# Fitting a Minibinder to a DUF4178 Protein

The surface our binder covers is made of β-strands and neighboring loops, where hydrophobic side chains mingle with small polar ones. It belongs to a DUF4178 domain-containing protein from Bacillaceae.

Target sequence: MKSDLNVIKTIKGTAMEGIYGKLLHIYNNKGELILHCSKPLIRFQTSHVNMDERFWLFEWEELETGENILVLNEQGVPDPLEYEVIDSLNENYLISASSYSTSHNIIKNVWGYGFSESNEEKLTSVVLELEDSFIHIEASPSIEIRITKEKPNIHCGLLVSS

Starting minibinder, 64 residues: MSVIRLSFVFDSSKELKKLLDQLKNLEDEFEVIASIEPVEDEDDDDDDDDDFTFYVSITIKPIN

Structure prediction before any mutation:
């Protein structure tokens, strides 16, 4: 599978509204909140007026070399069957209305990291900068999401930035 | 740190119990508010078991 790295270039300035998906594990590690998710979906709000939304789906893939890569794609409104509980009760609308107004969730910067192999860029992590925190998304047999106060130190090469 | 809101669906009380135990372990450094609602299947028919779905909404905020 191939990531769409161009979506990273255009997400700055939107509001991150929530993270959706099947939560496998959540814990605290030295003040960092860590989540392991199956196929997390991140919802962004681009305009308060017309409620334009963007959705990012993250998947994970193991290469033949044994390396884990992140697969990022932007999609439309999620299939109701995947999130039926939310749609069937109009919970998407309720959650959206309750969370939208805080300036703390505005995306200030986004970075995509990884490596190049066979003239293809392979994404391994994404970092989202909010006003007072960072969200670090990384392939790690599942999808690992870390929420930190400081920008994480990423040892892989920078592929794209907002 | 901003308030983080997470929404999840569980179809097993065992998995929900695991989530609740994990959330309890966050409380040392995070303020955690969880709302858990069972969701009834509108199909009323042949499904006579413990198999129902939980909608879980979680709000997490650092204490400091």
């Amino acid at each position: 599978m191939k990531s769409d790295l161009n979506v990273i270039k255009t997400i700055k300035g939107t509001a991150m509204e929530g993270i959706y998906g099947k939560l496998l594990h959540i814990y605290n590690n030295k003040g960092e909140l860590i989540l392991h998710c199956s196929k997390p979906l991140i919802r962004f709000q681009t305009s308060h007026v017309n409620m334009d939304e963007r959705f990012w789906l993250f998947e994970w893939e193991e290469l033949e070399t044994g390396e884990n890569i992140l697969v990022l794609n932007e999609q439309g409104v999620p299939d109701p069957l995947e999130y039926e509980v939310i749609d069937s009760l109009n919970e998407n609308y309720l959650i959206s209305a309750s969370s939208y107004s805080t300036s703390h969730n505005i995306i200030k910067n986004v970075w995509g990291y990884g490596f190049s192999e066979s003239n293809e860029e392979k994404l391994t992590s994404v970092v989202l900068e909010l006003e007072d925190s960072f969200i670090h998304i990384e392939a790690s047999p599942s999808i690992e999401i870390r929420i930190t106060k400081e920008k994480p130190n990423i040892h892989c090469g920078l592929l794209v930035s907002s | 740190m901003s308030v983080i809101r997470l929404s999840f669906v569980f179809d097993s009380s065992k998995e929900l119990k695991k989530l609740l135990d994990q959330l309890k372990n966050l409380e040392d450094e995070f303020e955690v508010i969880a709302s858990i609602e069972p969701v009834e299947d509108e199909d009323d028919d042949d499904d006579d078991d413990d198999d129902f779905t939980f909608y879980v909404s979680i709000t997490i905020k650092p204490i400091n």

Every structure here is computed, and every statement about binding rests on a prediction, not a measurement. Each candidate is made from, and compared with, the best design so far, called the template. Mutations are always in the binder.

## Alanine in place of Phe30

Q: What happens with alanine in place of Phe30, in the second strand?

A: Predicted binding is weaker, so the template stays. The ring lies against the target's Asn28, Gly31, Glu32 and Leu33, whereas the alanine candidate cannot be placed reliably. A methyl group probably covers too little of this patch.

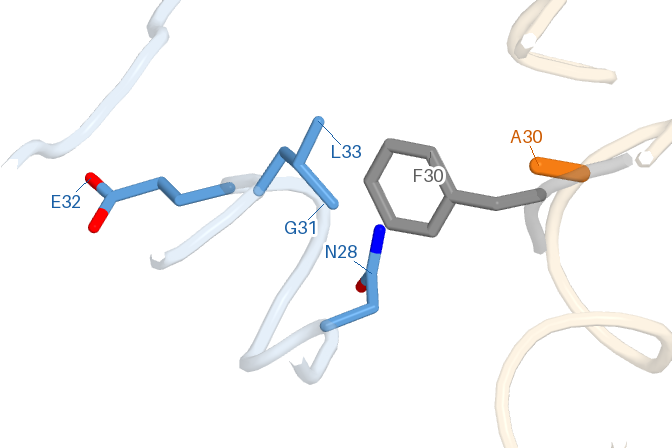
Alanine replacing Phe30 near target Asn28, Gly31, Glu32 and Leu33, with the old side chain gray, the new orange and target residues blue. The close-ups each come from a single predicted structure, whose polar contacts are dashed; the text follows the consensus of the predictions, so the two can differ.

## Histidine in place of Ile4

Q: How does the first strand take histidine in place of Ile4?

A: This candidate ranks higher and becomes the template. Isoleucine touches target Ile147; histidine meets Leu33 and Tyr100 and hydrogen-bonds to the tyrosine, plausibly because its ring offers both a flat face and polar nitrogens.

The pose also shifts. Binder Val3 gains backbone hydrogen bonds to target Thr102 and Ser103, while binder Phe8 leaves Leu23, Glu15 loses its salt bridge to Lys22, and Gln22 its hydrogen bond to His25.

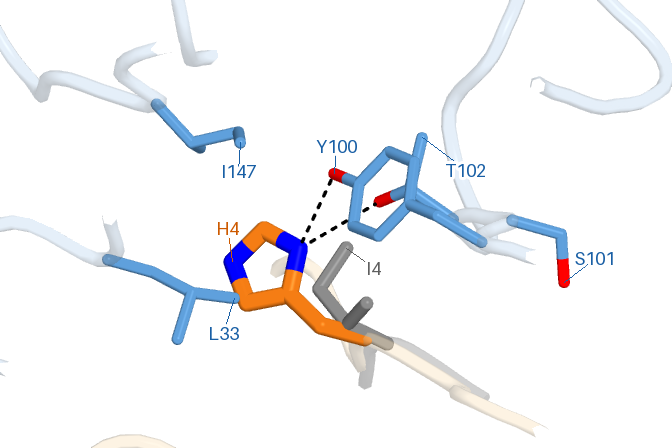
Histidine replacing Ile4, with the old binder laid onto the new pose, near target Leu33, Tyr100 and Ile147.

## Isoleucine in place of Leu6

Q: Further along that strand, what about isoleucine in place of Leu6?

A: It underperforms in silico and is dropped. Leucine reaches target Ile26 and Tyr100, but isoleucine reaches only Ile26. Branching closer to the backbone seems to fit less well.

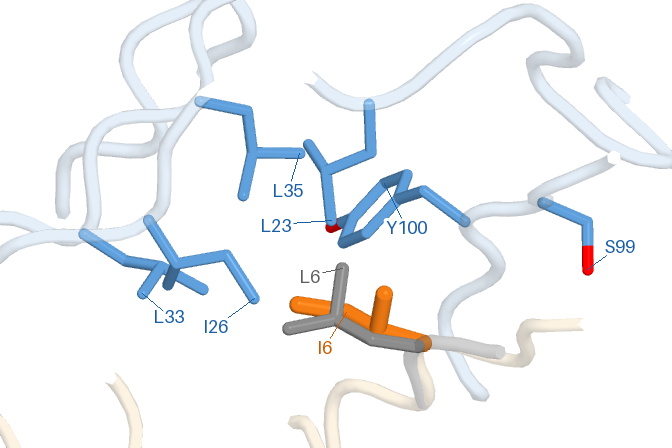
Isoleucine replacing Leu6 near target Ile26 and Tyr100.

## Arginine in place of Phe8

Q: What does arginine in place of Phe8 do on the same strand?

A: Predicted binding is reduced, and phenylalanine stays. The ring rests on target Leu24 and Ser98; arginine keeps only Ser98. A flexible, charged chain is probably a poor partner for the leucine.

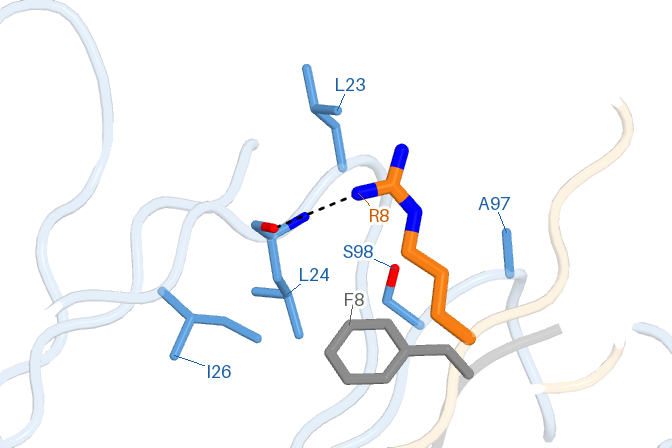
Arginine replacing Phe8 near target Leu24 and Ser98.

## Alanine in place of Met1

Q: At the N-terminus, how does alanine in place of Met1 fare?

A: It ranks about level and is not kept. Methionine only grazes target His104 and Asp132, and alanine grazes these and Ser103. Elsewhere, binder Glu29 trades its hydrogen bond to target Gly31 for contact with Asn28.

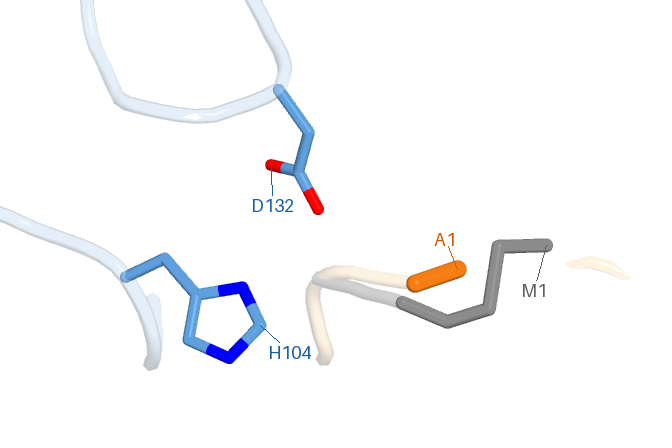
Alanine replacing Met1 near target His104 and Asp132.

## Asparagine in place of Asp11

Q: What follows from asparagine in place of Asp11, in a loop?

A: Predicted binding is essentially unchanged, as is the template. Neither residue holds a lasting contact with the target, which may explain the indifference to charge.

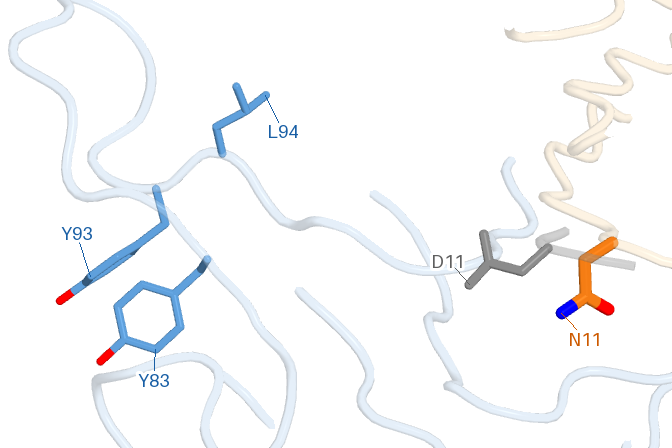
Asparagine replacing Asp11, shown with target Tyr83, Tyr93 and Leu94.

## Aspartate in place of Glu29

Q: In the first helix, what comes of aspartate in place of Glu29?

A: Predicted binding is stronger, and we carry the mutation forward. Glutamate touches target Lys30 and hydrogen-bonds to the Gly31 backbone. Aspartate instead hydrogen-bonds to Asn28 and nestles against Asn28 and Gly31. The shorter chain may present the same charge at a more suitable distance.

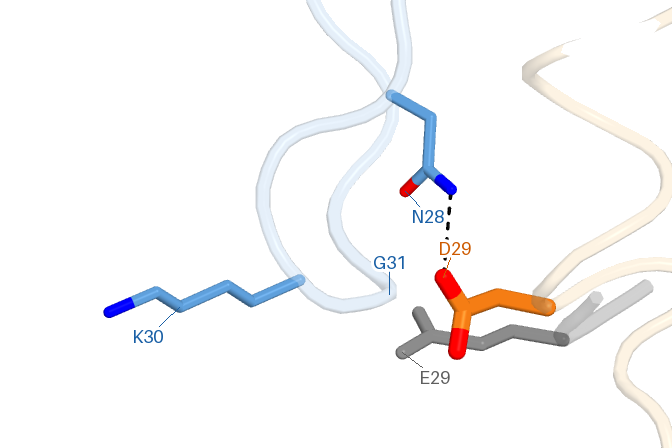
Aspartate replacing Glu29 near target Asn28, Lys30 and Gly31.

## Proline in place of Ser2

Q: How does the N-terminal loop respond to proline in place of Ser2?

A: The candidate outperforms the template in silico and replaces it. Serine hydrogen-bonds to target Asp132 through backbone and side chain. Proline can donate neither bond and simply leans on Asp132, while binder His4 gains contact with target Ile147. Stiffening the loop may outweigh the lost bonds.

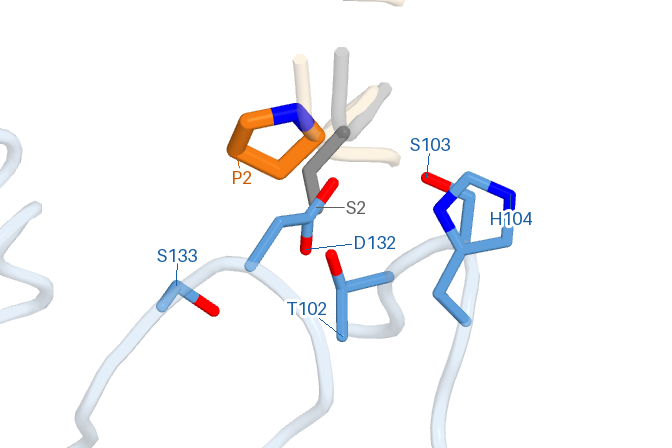
Proline replacing Ser2 near target Asp132 and Ser133.

## Alanine in place of Glu15

Q: Back in the first helix, what about alanine in place of Glu15?

A: The ranking hardly moves, so glutamate remains. With its salt bridge already gone, it merely brushes target Leu23, and alanine has no consistent partner. There appears to be little to lose.

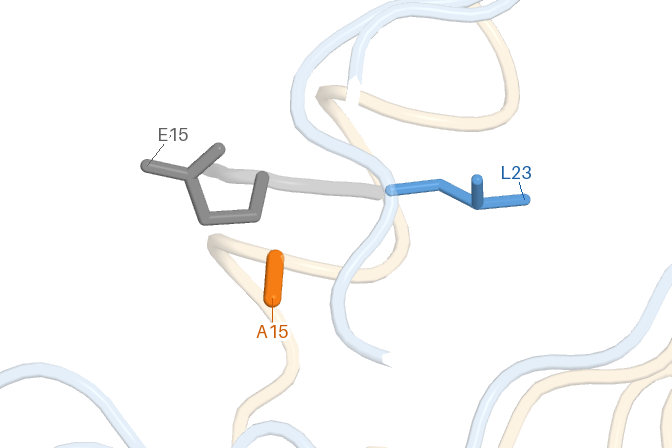
Alanine replacing Glu15 near target Leu23.

## Threonine, tyrosine and leucine in place of Ser7, Phe8 and Ile60

Q: What happens with threonine in place of Ser7, tyrosine in place of Phe8 and, in the third strand, leucine in place of Ile60?

A: Predicted binding is improved, and all three enter the template. Threonine keeps serine's backbone pairing with target Ser99 and adds a side-chain hydrogen bond to it. Tyrosine retains target Leu24 and Ser98, reaches Leu23 and hydrogen-bonds to the Leu24 backbone, as its hydroxyl allows. Leucine, like isoleucine, touches target Leu33.

Binder Pro2 gains target Ser133 and binder Phe10 gains Leu23, while binder Phe30 loses Asn28, Glu32 and Leu33. No single mutation can take the credit.

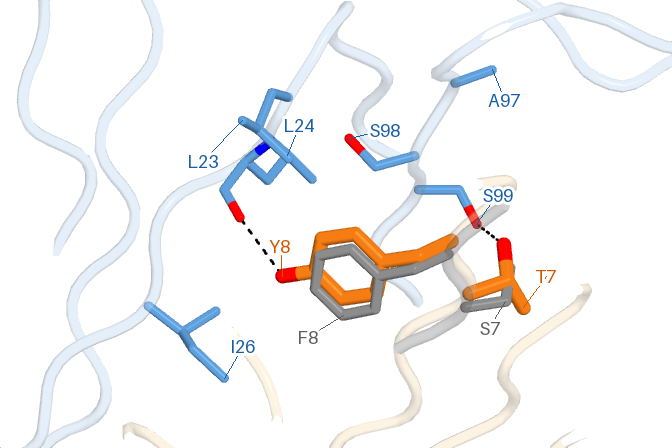
Tyrosine replacing Phe8 and threonine replacing Ser7 near target Leu23, Leu24, Ser98 and Ser99.

## Asparagine in place of Thr7

Q: Where does asparagine in place of Thr7 leave us?

A: Predicted binding is about the same, and threonine stays. Backbone pairing with target Ser99 survives, the side-chain bond goes, and binder Phe30 regains target Leu33. That side-chain bond looks dispensable.

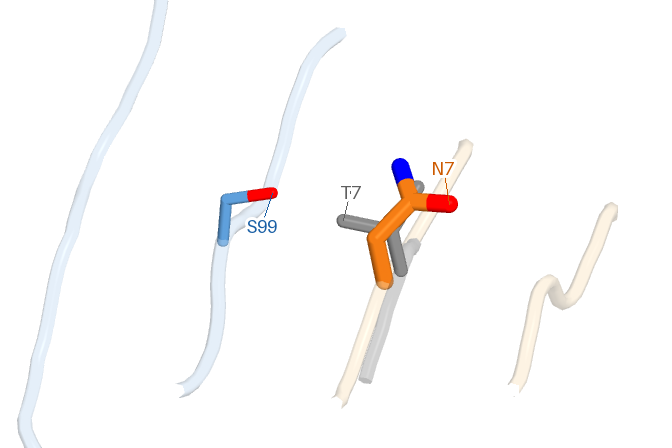
Asparagine replacing Thr7 near target Ser99.

## Asparagine in place of Thr7, arginines in place of Phe10 and Gln22

Q: Suppose we combine asparagine in place of Thr7 with arginine in place of both Phe10, in the first strand, and Gln22, in the first helix?

A: The candidate ranks far lower and is discarded. Asn7 keeps only the backbone pairing with target Ser99. Arg10 loses phenylalanine's hold on target Leu23, and position 22 moves from target Ile26 to His25 and Tyr27. Binder Tyr8 also loses Leu23, Val9 its backbone bond to Ala97, and Leu19 its contact with Ile26. The strand's end seems to loosen, though three mutations share suspicion.

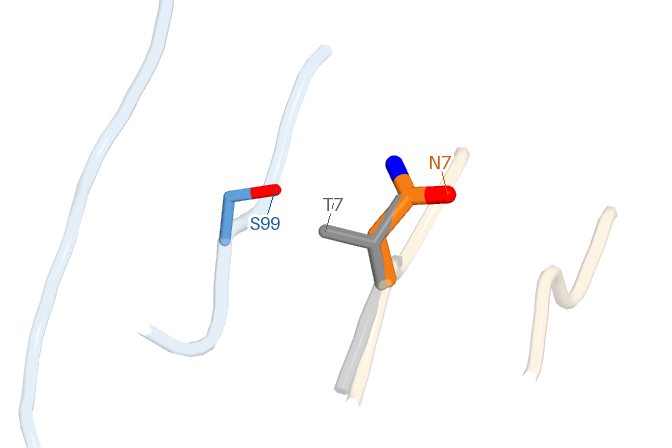
Asparagine replacing Thr7 in this combination, near target Ser99.

## Valine in place of Leu23

Q: What about valine in place of the binder's Leu23, in the first helix?

A: It performs comparably in silico and is not adopted. Both side chains only skim target Ile26, so size may matter little here. Binder Gln22 picks up target His25, and binder Phe30 picks up Leu33.

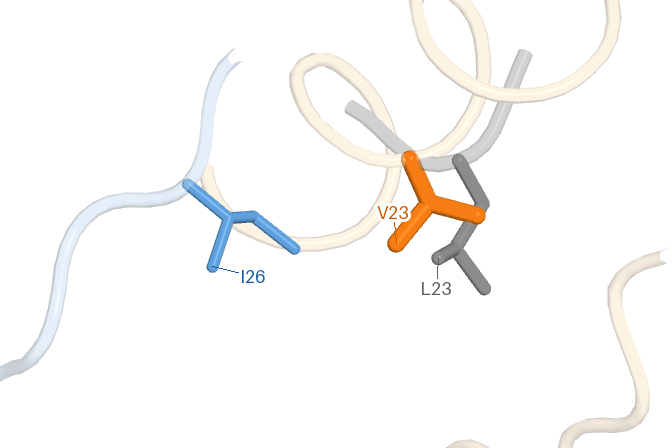
Valine replacing binder Leu23 near target Ile26.

## Isoleucine in place of Val3

Q: How does isoleucine in place of Val3 fare in the N-terminal loop?

A: Predicted binding is effectively unchanged, so valine stays. Both hydrogen-bond to target Thr102 through the backbone, which presumably needs no extra side-chain carbon.

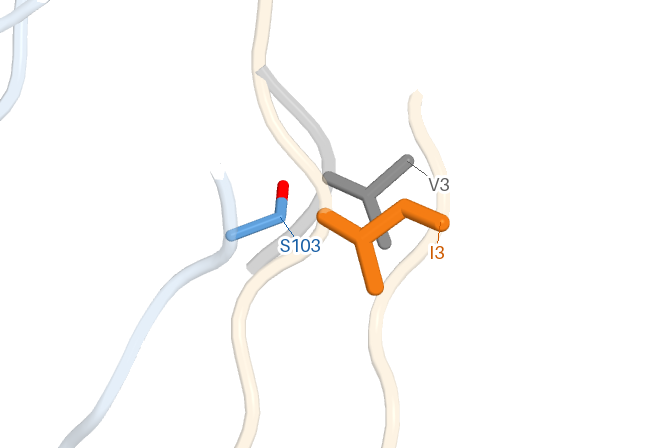
Isoleucine replacing Val3 near target Ser103.

## Arginine in place of Gln22

Q: What does arginine in place of Gln22 do alone?

A: It ranks alongside the template, which stands. Arginine keeps glutamine's contact with target Ile26 and adds Tyr27, while binder Leu19 loses Ile26. Since asparagine at position 7 is also tolerated alone, arginine at position 10 is the likeliest cause of the triple mutant's fall, though it is never tested separately.

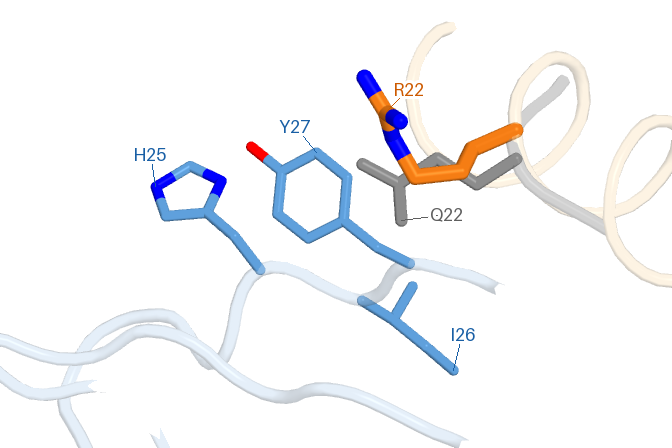
Arginine replacing Gln22 near target His25, Ile26 and Tyr27.

## Lysine in place of Leu6

Q: And lysine in place of Leu6, in the first strand?

A: Predicted binding is far weaker, and leucine stays. Leucine sits against target Ile26 and Tyr100; with lysine, no dependable arrangement emerges. Burying a charge among these hydrophobic groups is probably costly.

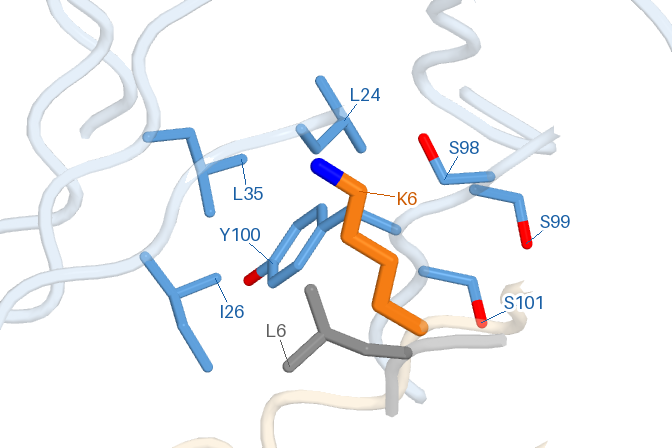
Lysine replacing Leu6, with the variant laid onto the earlier pose, near target Ile26, Leu35 and Tyr100.

## The resulting design

The best design carries Pro2, His4, Thr7, Tyr8, Asp29 and Leu60. It ranks far higher than the start, with a confidently predicted interface.

Final sequence: MPVHRLTYVFDSSKELKKLLDQLKNLEDDFEVIASIEPVEDEDDDDDDDDDFTFYVSITLKPIN

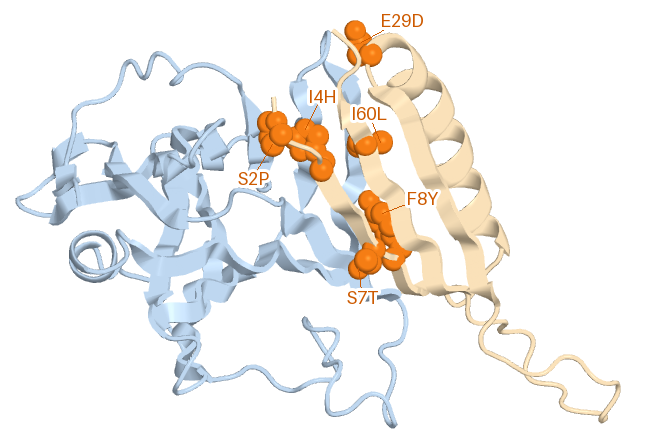
The whole final complex, target pale blue and binder pale orange, with side chains that differ from the start as orange spheres.

## What this target wants

The predictions favor a binder strand whose backbone at positions 5, 7 and 9 pairs with target Ser101, Ser99 and Ala97. Between these, they favor histidine at 4 beside target Tyr100, leucine at 6 against Ile26 and Tyr100, and aromatic rings at 8 and probably 10 over target Leu23, with Tyr8 also covering Leu24.

Around that strand, they favor proline at binder position 2 by target Asp132 and aspartate at 29 by Asn28. Phenylalanine at 30 is preferred to alanine, though only in the starting pose is this tested. Binder positions 1, 3, 7, 11, 15, 22 and 23 tolerate the individual mutations tried.

The predictions argue against isoleucine at 6 and against long, positively charged side chains on the strand's hydrophobic face: lysine at 6, arginine at 8 and probably arginine at 10.